The starting design is a 65-residue minibinder with two helices, modelled against the two-component response regulator RegA. Everything said here about structures and binding comes from computation, not measurement.

Starting binder: HSDEEIVERVFEFMEENFRNIEEQYERLEENGGSEEDREEVQAYFRQMVDFFSEFKRYVKELESQ

Target: MKTCLLIDDDALYLSALKRSLERRGYRVETAMTSVEAIAAATAHAPDFALVDLKLAEDSGLDLVGPLREAHAATRIVLVTGYASVATAVEAIKRGADHYLAKPTTVDAILRAIGEKEGAEPEPEDTMTPLSRLEWEHIQQAMIDSQGNISAAARLLGMHRRSLQRKLAKKPGRERRSPDELD

Computed backbone of the complex, before any changes:
Amino acid sequence: MKTCLLIDDDALYLSALKRSLERRGYRVETAMTSVEAIAAATAHAPDFALVDLKLAEDSGLDLVGPLREAHAATRIVLVTGYASVATAVEAIKRGADHYLAKPTTVDAILRAIGEKEGAEPEPEDTMTPLSRLEWEHIQQAMIDSQGNISAAARLLGMHRRSLQRKLAKKPGRERRSPDELD
Amino acid sequence: HSDEEIVERVFEFMEENFRNIEEQYERLEENGGSEEDREEVQAYFRQMVDFFSEFKRYVKELESQ
């Protein structure tokens, strides 16, 4: 049985996330403070820890080091409602494995930690380093489309590999693509 | 960590988050959703667009050093 540790000062969010992960077969430990988090990590050696960056009296960034020291193999996933490049870079430098913006789902969390790694993944190399720099056009199209992902993808062309895998056989639609959203 | 490694890791984080946004839109289409549900996903999308804008600036600053 896999164990996870949820670290967040929002008790309602913790309860909801805990119930969802328990339905997926996880043993779930929770902590609302840094002191509780370190104690739980030491006691339970979780397979992953989900760490909110903003805790009532502390920063979740400061937990990355102690969590790594408590159990080196724990996958450390940072979550925040205030995503910024500065905190993402700092998270990487401190050794976090993943960084997710809120709102997030259990499926997104489990995907990030590689719960489907049992099969050899198809290469998802839809973007080379040079292609990633062309993401500048993505930003402009997102602004021009006022956040309409379908319209933005059509304007961009270059982020199309992710969307085209879902749309490749027909104009606009595979699995009810974002193109059907307002 | 080298600047290249950091940039690659931030790209991976962005790709992961955009994929999550697409998945949330797909679930709203399949299961139905309220106006508030759709507004929440659009706010997440805009947050990630803002993140991407910031990231472009970060990369340009590195290239100018």

The binder's first helix lays F13 against target I92 and D97 to Y99, while its N17 hydrogen-bonds to the backbone of target Y99 and A101. On the second helix, binder F51, F55 and Y58 gather around target V85. Other binder side chains reach target W135, Q139, M142 and I149. Each mutant is made from the current lead and compared with it.

Problem: What does F51S do in the binder's second helix?

Solution: It is predicted to weaken binding greatly, and is dropped. F51 rests on target A83, S84, V85 and A88, whereas the serine mutant has no reliable pose. A small polar side chain probably leaves this largely nonpolar patch uncovered.

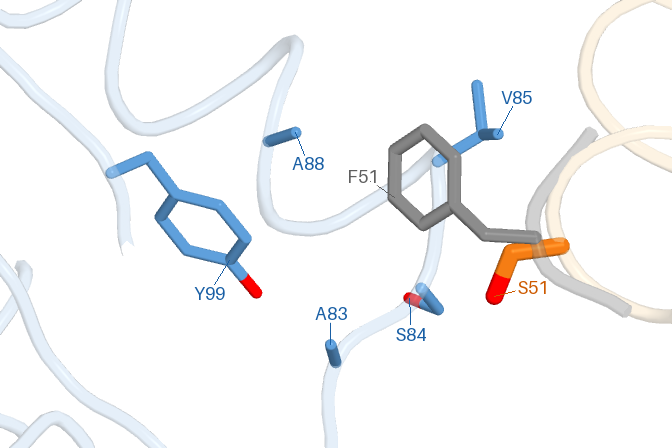
F51S beside target A83, S84, V85, A88 and Y99, with the old side chain gray, the new one orange and target residues blue. Here and below, any dashes link polar atoms that lie close in one sampled model; the description keeps to bonds found in a majority of the models.

Problem: How does S53A, on the same helix, fare?

Solution: Predicted affinity is essentially unchanged, so the lead stays. Alanine lacks the hydroxyl that hydrogen-bonds to target Q139. The binder shifts and picks up target L156, L163 and L167, which may offset that loss.

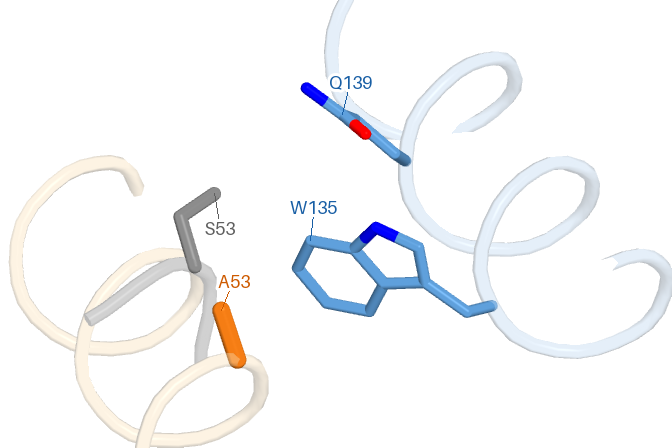
S53A with target W135 and Q139.

Problem: What follows from R19D, a charge reversal in the first helix?

Solution: The modelled interface holds level, and the mutation is not kept. Arginine and aspartate both merely graze target R111, probably too lightly for charge to matter much.

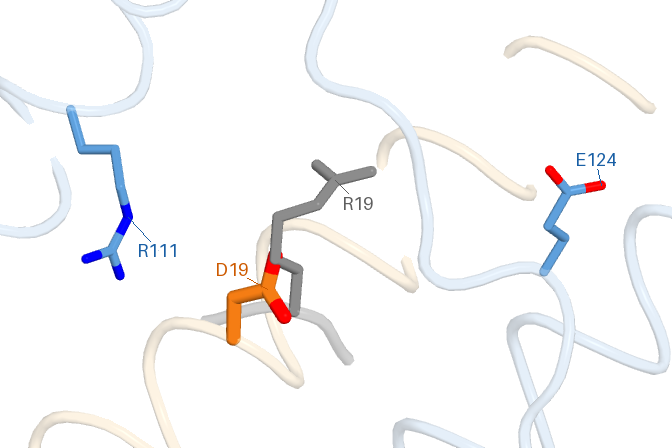
R19D near target R111 and E124.

Problem: What about F13Y+F45A, one mutation in each helix?

Solution: The pair is predicted to destabilize the complex and is discarded. Y13 retains target I92, H98 and Y99 but loses D97, while A45 gives up the phenylalanine's packing against target M142 and I149. Either the added hydroxyl or the missing ring could be responsible.

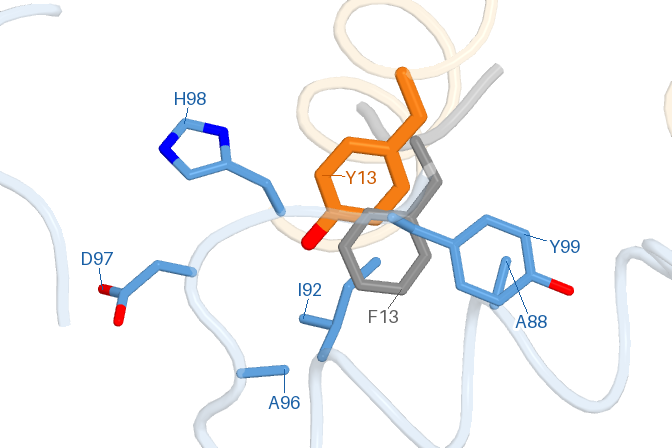
F13Y among target A88, I92, A96, D97, H98 and Y99.

Problem: How does the design respond to F18Y+F55H, again spanning both helices?

Solution: Predicted affinity decreases, so the starting design remains the current lead. F18 leans on target W135, but Y18 finds no lasting partner. H55 only brushes target V85, which F55 packs against. Both rings become more polar, which may suit these hydrophobic partners poorly, though their effects cannot be separated.

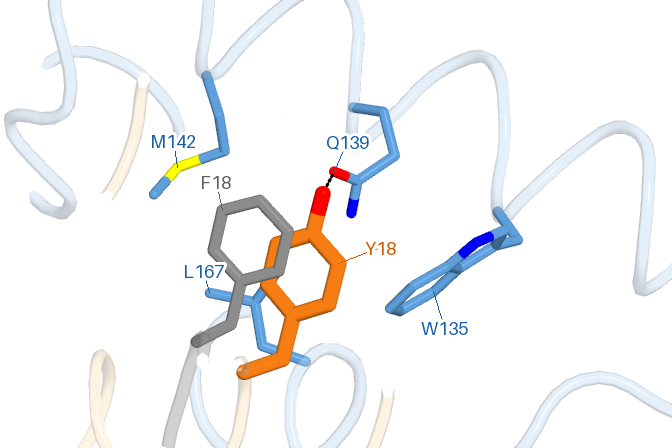
F18Y with target W135, Q139, M142 and L167.

Problem: What is the effect of E29D in the first helix?

Solution: There is no clear predicted gain or loss, and it is left out. Neither acid holds a steady target contact here, so shortening the side chain appears to cost little.

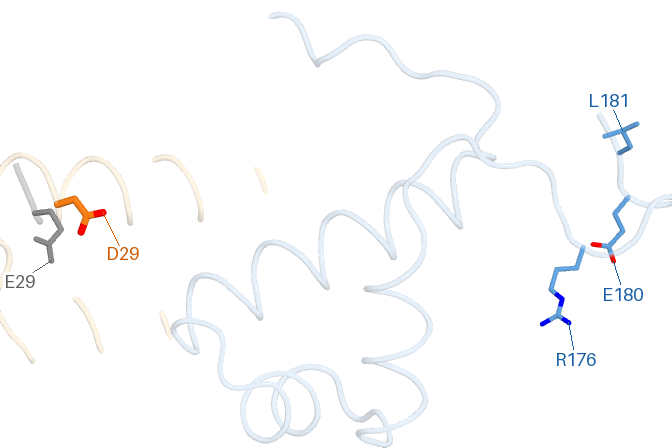
E29D with target R176, E180 and L181.

Problem: Where does Y25F+K56L leave the design?

Solution: Predicted binding stays about the same, and the lead is unchanged. In the first helix, F25 meets target I149 as tyrosine does, suggesting the contact needs no hydroxyl. In the second, K56 lies against target E136 and hydrogen-bonds to Q139, whereas L56 settles on target W135. Polar contacts are traded for a hydrophobic one.

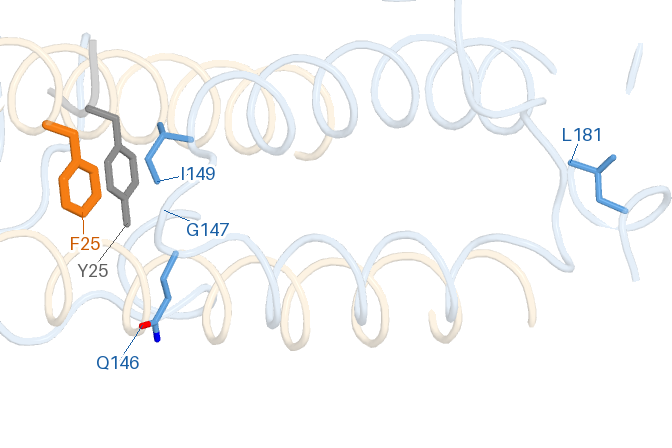
Y25F beside target Q146, G147, I149 and L181.

Problem: What happens with E40A in the second helix?

Solution: The modelled interface improves, and this mutant becomes the current lead. E40 presses on target loop residue P103, which alanine scarcely reaches. Removing a charged group from beside a nonpolar proline may let the binder settle more comfortably. The pose moves, bringing binder F18 onto target L156 and breaking hydrogen bonds to target R111 and Q139, so the cause is uncertain.

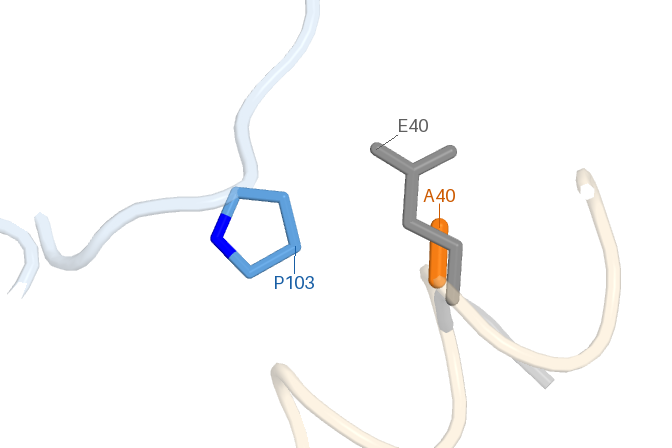
E40A beside target P103, with the old binder laid onto the new pose.

Problem: What does E8R+F11Y do in the first helix?

Solution: It is predicted to strengthen binding, and both mutations join E40A in the lead. At this stage, E8 hydrogen-bonds to target Q164 and F11 sits against target H159, R160 and L163. Neither replacement keeps a steady target contact as the binder moves. These losses do not explain the gain, and neither mutation can be credited alone.

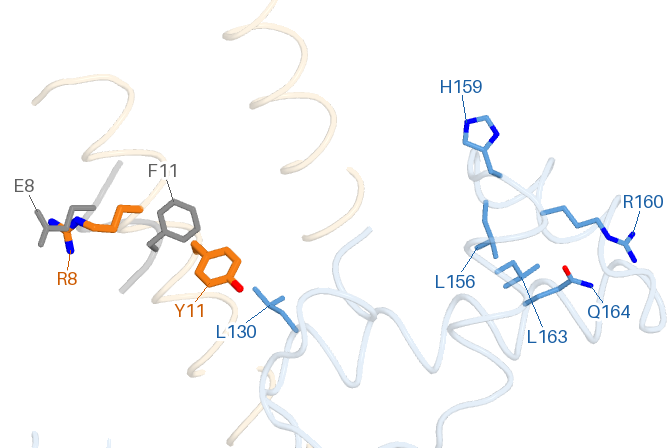
E8R+F11Y with target L130, L156, H159, R160, L163 and Q164.

Problem: How does N20D+V49L compare?

Solution: Predicted affinity hardly moves, and neither mutation is carried forward. N20 in the first helix is again hydrogen-bonded to target R111 in the current lead. D20 bonds instead to target T104 and T105 while staying against A108, apparently an even exchange. At position 49 in the second helix, neither valine nor leucine consistently engages the target.

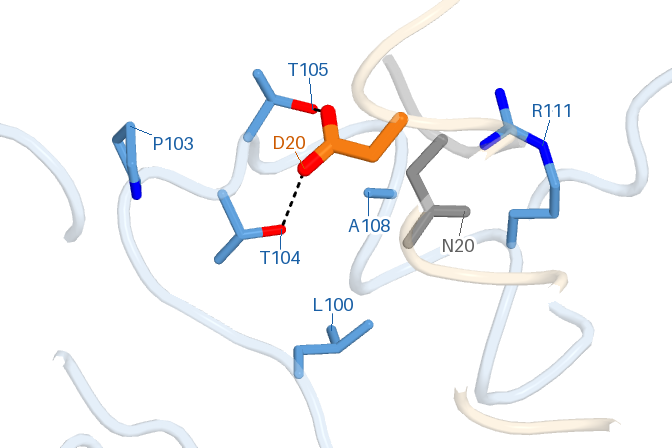
N20D among target L100, P103, T104, T105, A108 and R111.

Problem: What comes of R19E in the first helix?

Solution: The modelled complex is about as stable as before, so arginine stays. R19 now touches target R111 and forms a salt bridge with target E122. Glutamate puts a like charge near E122 instead. As with aspartate earlier, the reversal is tolerated, suggesting this pairing contributes little.

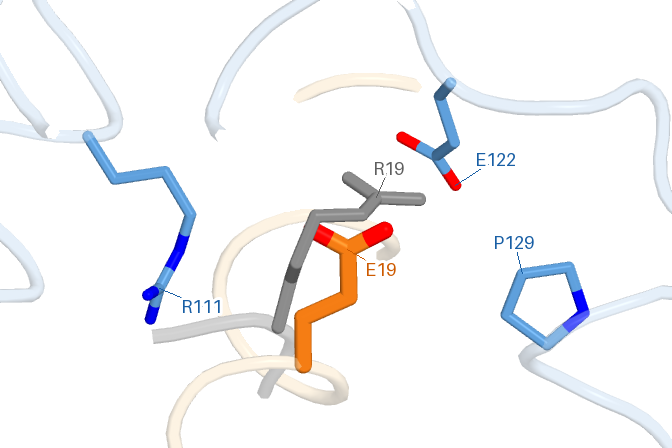
R19E near target R111, E122 and P129.

Problem: What does F51M do in the second helix?

Solution: It leaves predicted binding much the same and is not adopted. Methionine still covers target A83, S84 and V85, losing A88, which binder V10 now contacts. Set beside the serine result, this suggests the site needs hydrophobic bulk but not necessarily a ring.

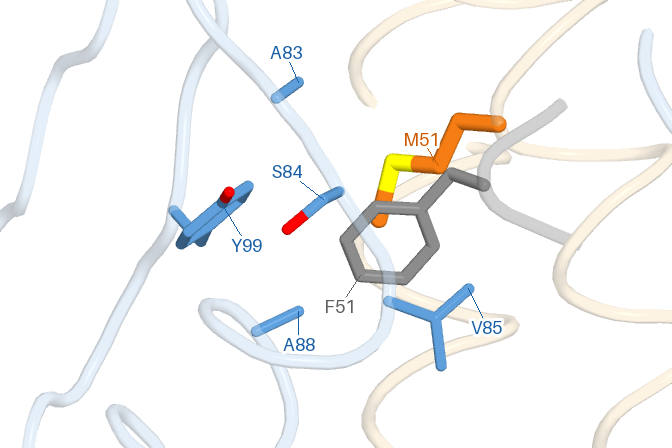
F51M against target A83, S84, V85, A88 and Y99.

Problem: And F52Y, next along the helix?

Solution: The modelled interface neither improves nor deteriorates appreciably, so the lead stands. F52 only skims target H137 in this pose, and tyrosine has no regular partner. There seems to be little for the hydroxyl to disturb.

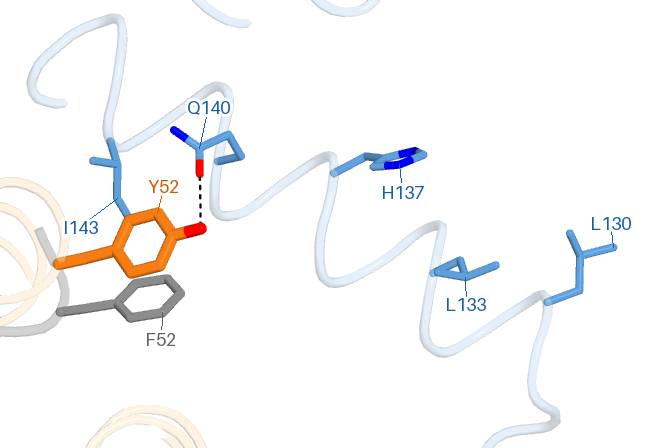
F52Y with target L130, L133, H137, Q140 and I143.

Problem: How does Q47N in the second helix turn out?

Solution: It brings a predicted gain and is carried into the current lead. Q47 touches target A83 and hydrogen-bonds to the backbone of target A83 and K102. The shorter asparagine gives up the K102 bond, keeps its hold on A83 and adds packing against target Y82. Binder Y44 also comes to rest on target K102. A shorter amide may let the helix fit this loop more snugly.

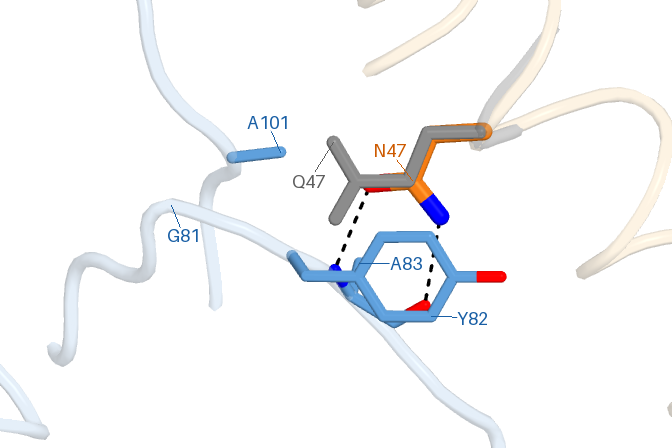
Q47N by target G81, Y82, A83 and A101, with the old binder laid onto the new pose.

Problem: What results from N20S in the first helix?

Solution: Predicted affinity is little changed, and asparagine is retained. Serine loses the hydrogen bond to target R111 and only lightly touches target P103, T105, A108 and R111. Like the mutant carrying D20, this suggests the bond is dispensable.

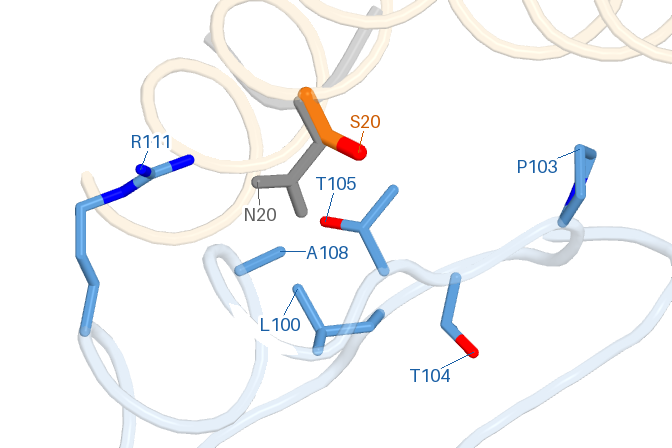
N20S among target L100, P103, T104, T105, A108 and R111.

The best design overall is E8R+F11Y+E40A+Q47N. It shows a large predicted gain over the start, and its interface is modelled with confidence.

Final binder: HSDEEIVRRVYEFMEENFRNIEEQYERLEENGGSEEDREAVQAYFRNMVDFFSEFKRYVKELESQ

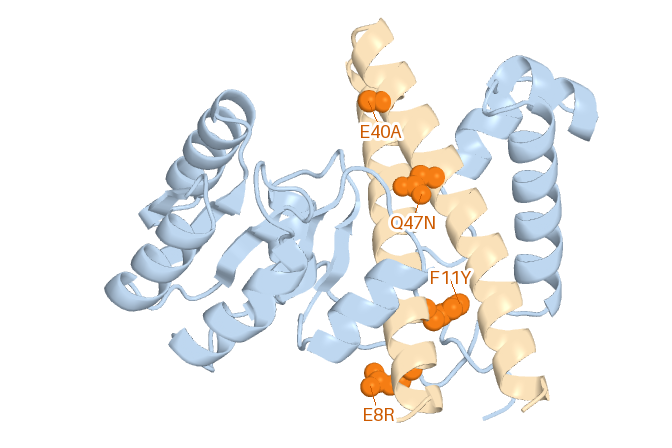
The whole final complex, with the target pale blue, the binder pale orange and side chains that differ from the start as orange spheres.

The predictions favor hydrophobic cover over the target's A83 to I92 region. Binder position 51 has the clearest need, accepting phenylalanine or methionine but not serine. Binder I6, F13 and Y58 extend that cover, while R9, N17 and E54 hydrogen-bond to target backbone, although these roles were not tested singly. The models also favor asparagine at binder position 47, beside target Y82 and A83, and alanine over glutamate at binder position 40, near target P103. R8 and Y11 are favored as a pair, for unclear reasons.

Phenylalanines at binder positions 13, 18, 45 and 55 are the safer choice, since the paired mutants that made them smaller or more polar bring predicted losses. Binder positions 19, 20, 29, 52 and 53 tolerate the substitutions tried. What the predictions warn against most is stripping nonpolar bulk from the patch around target V85 and A88.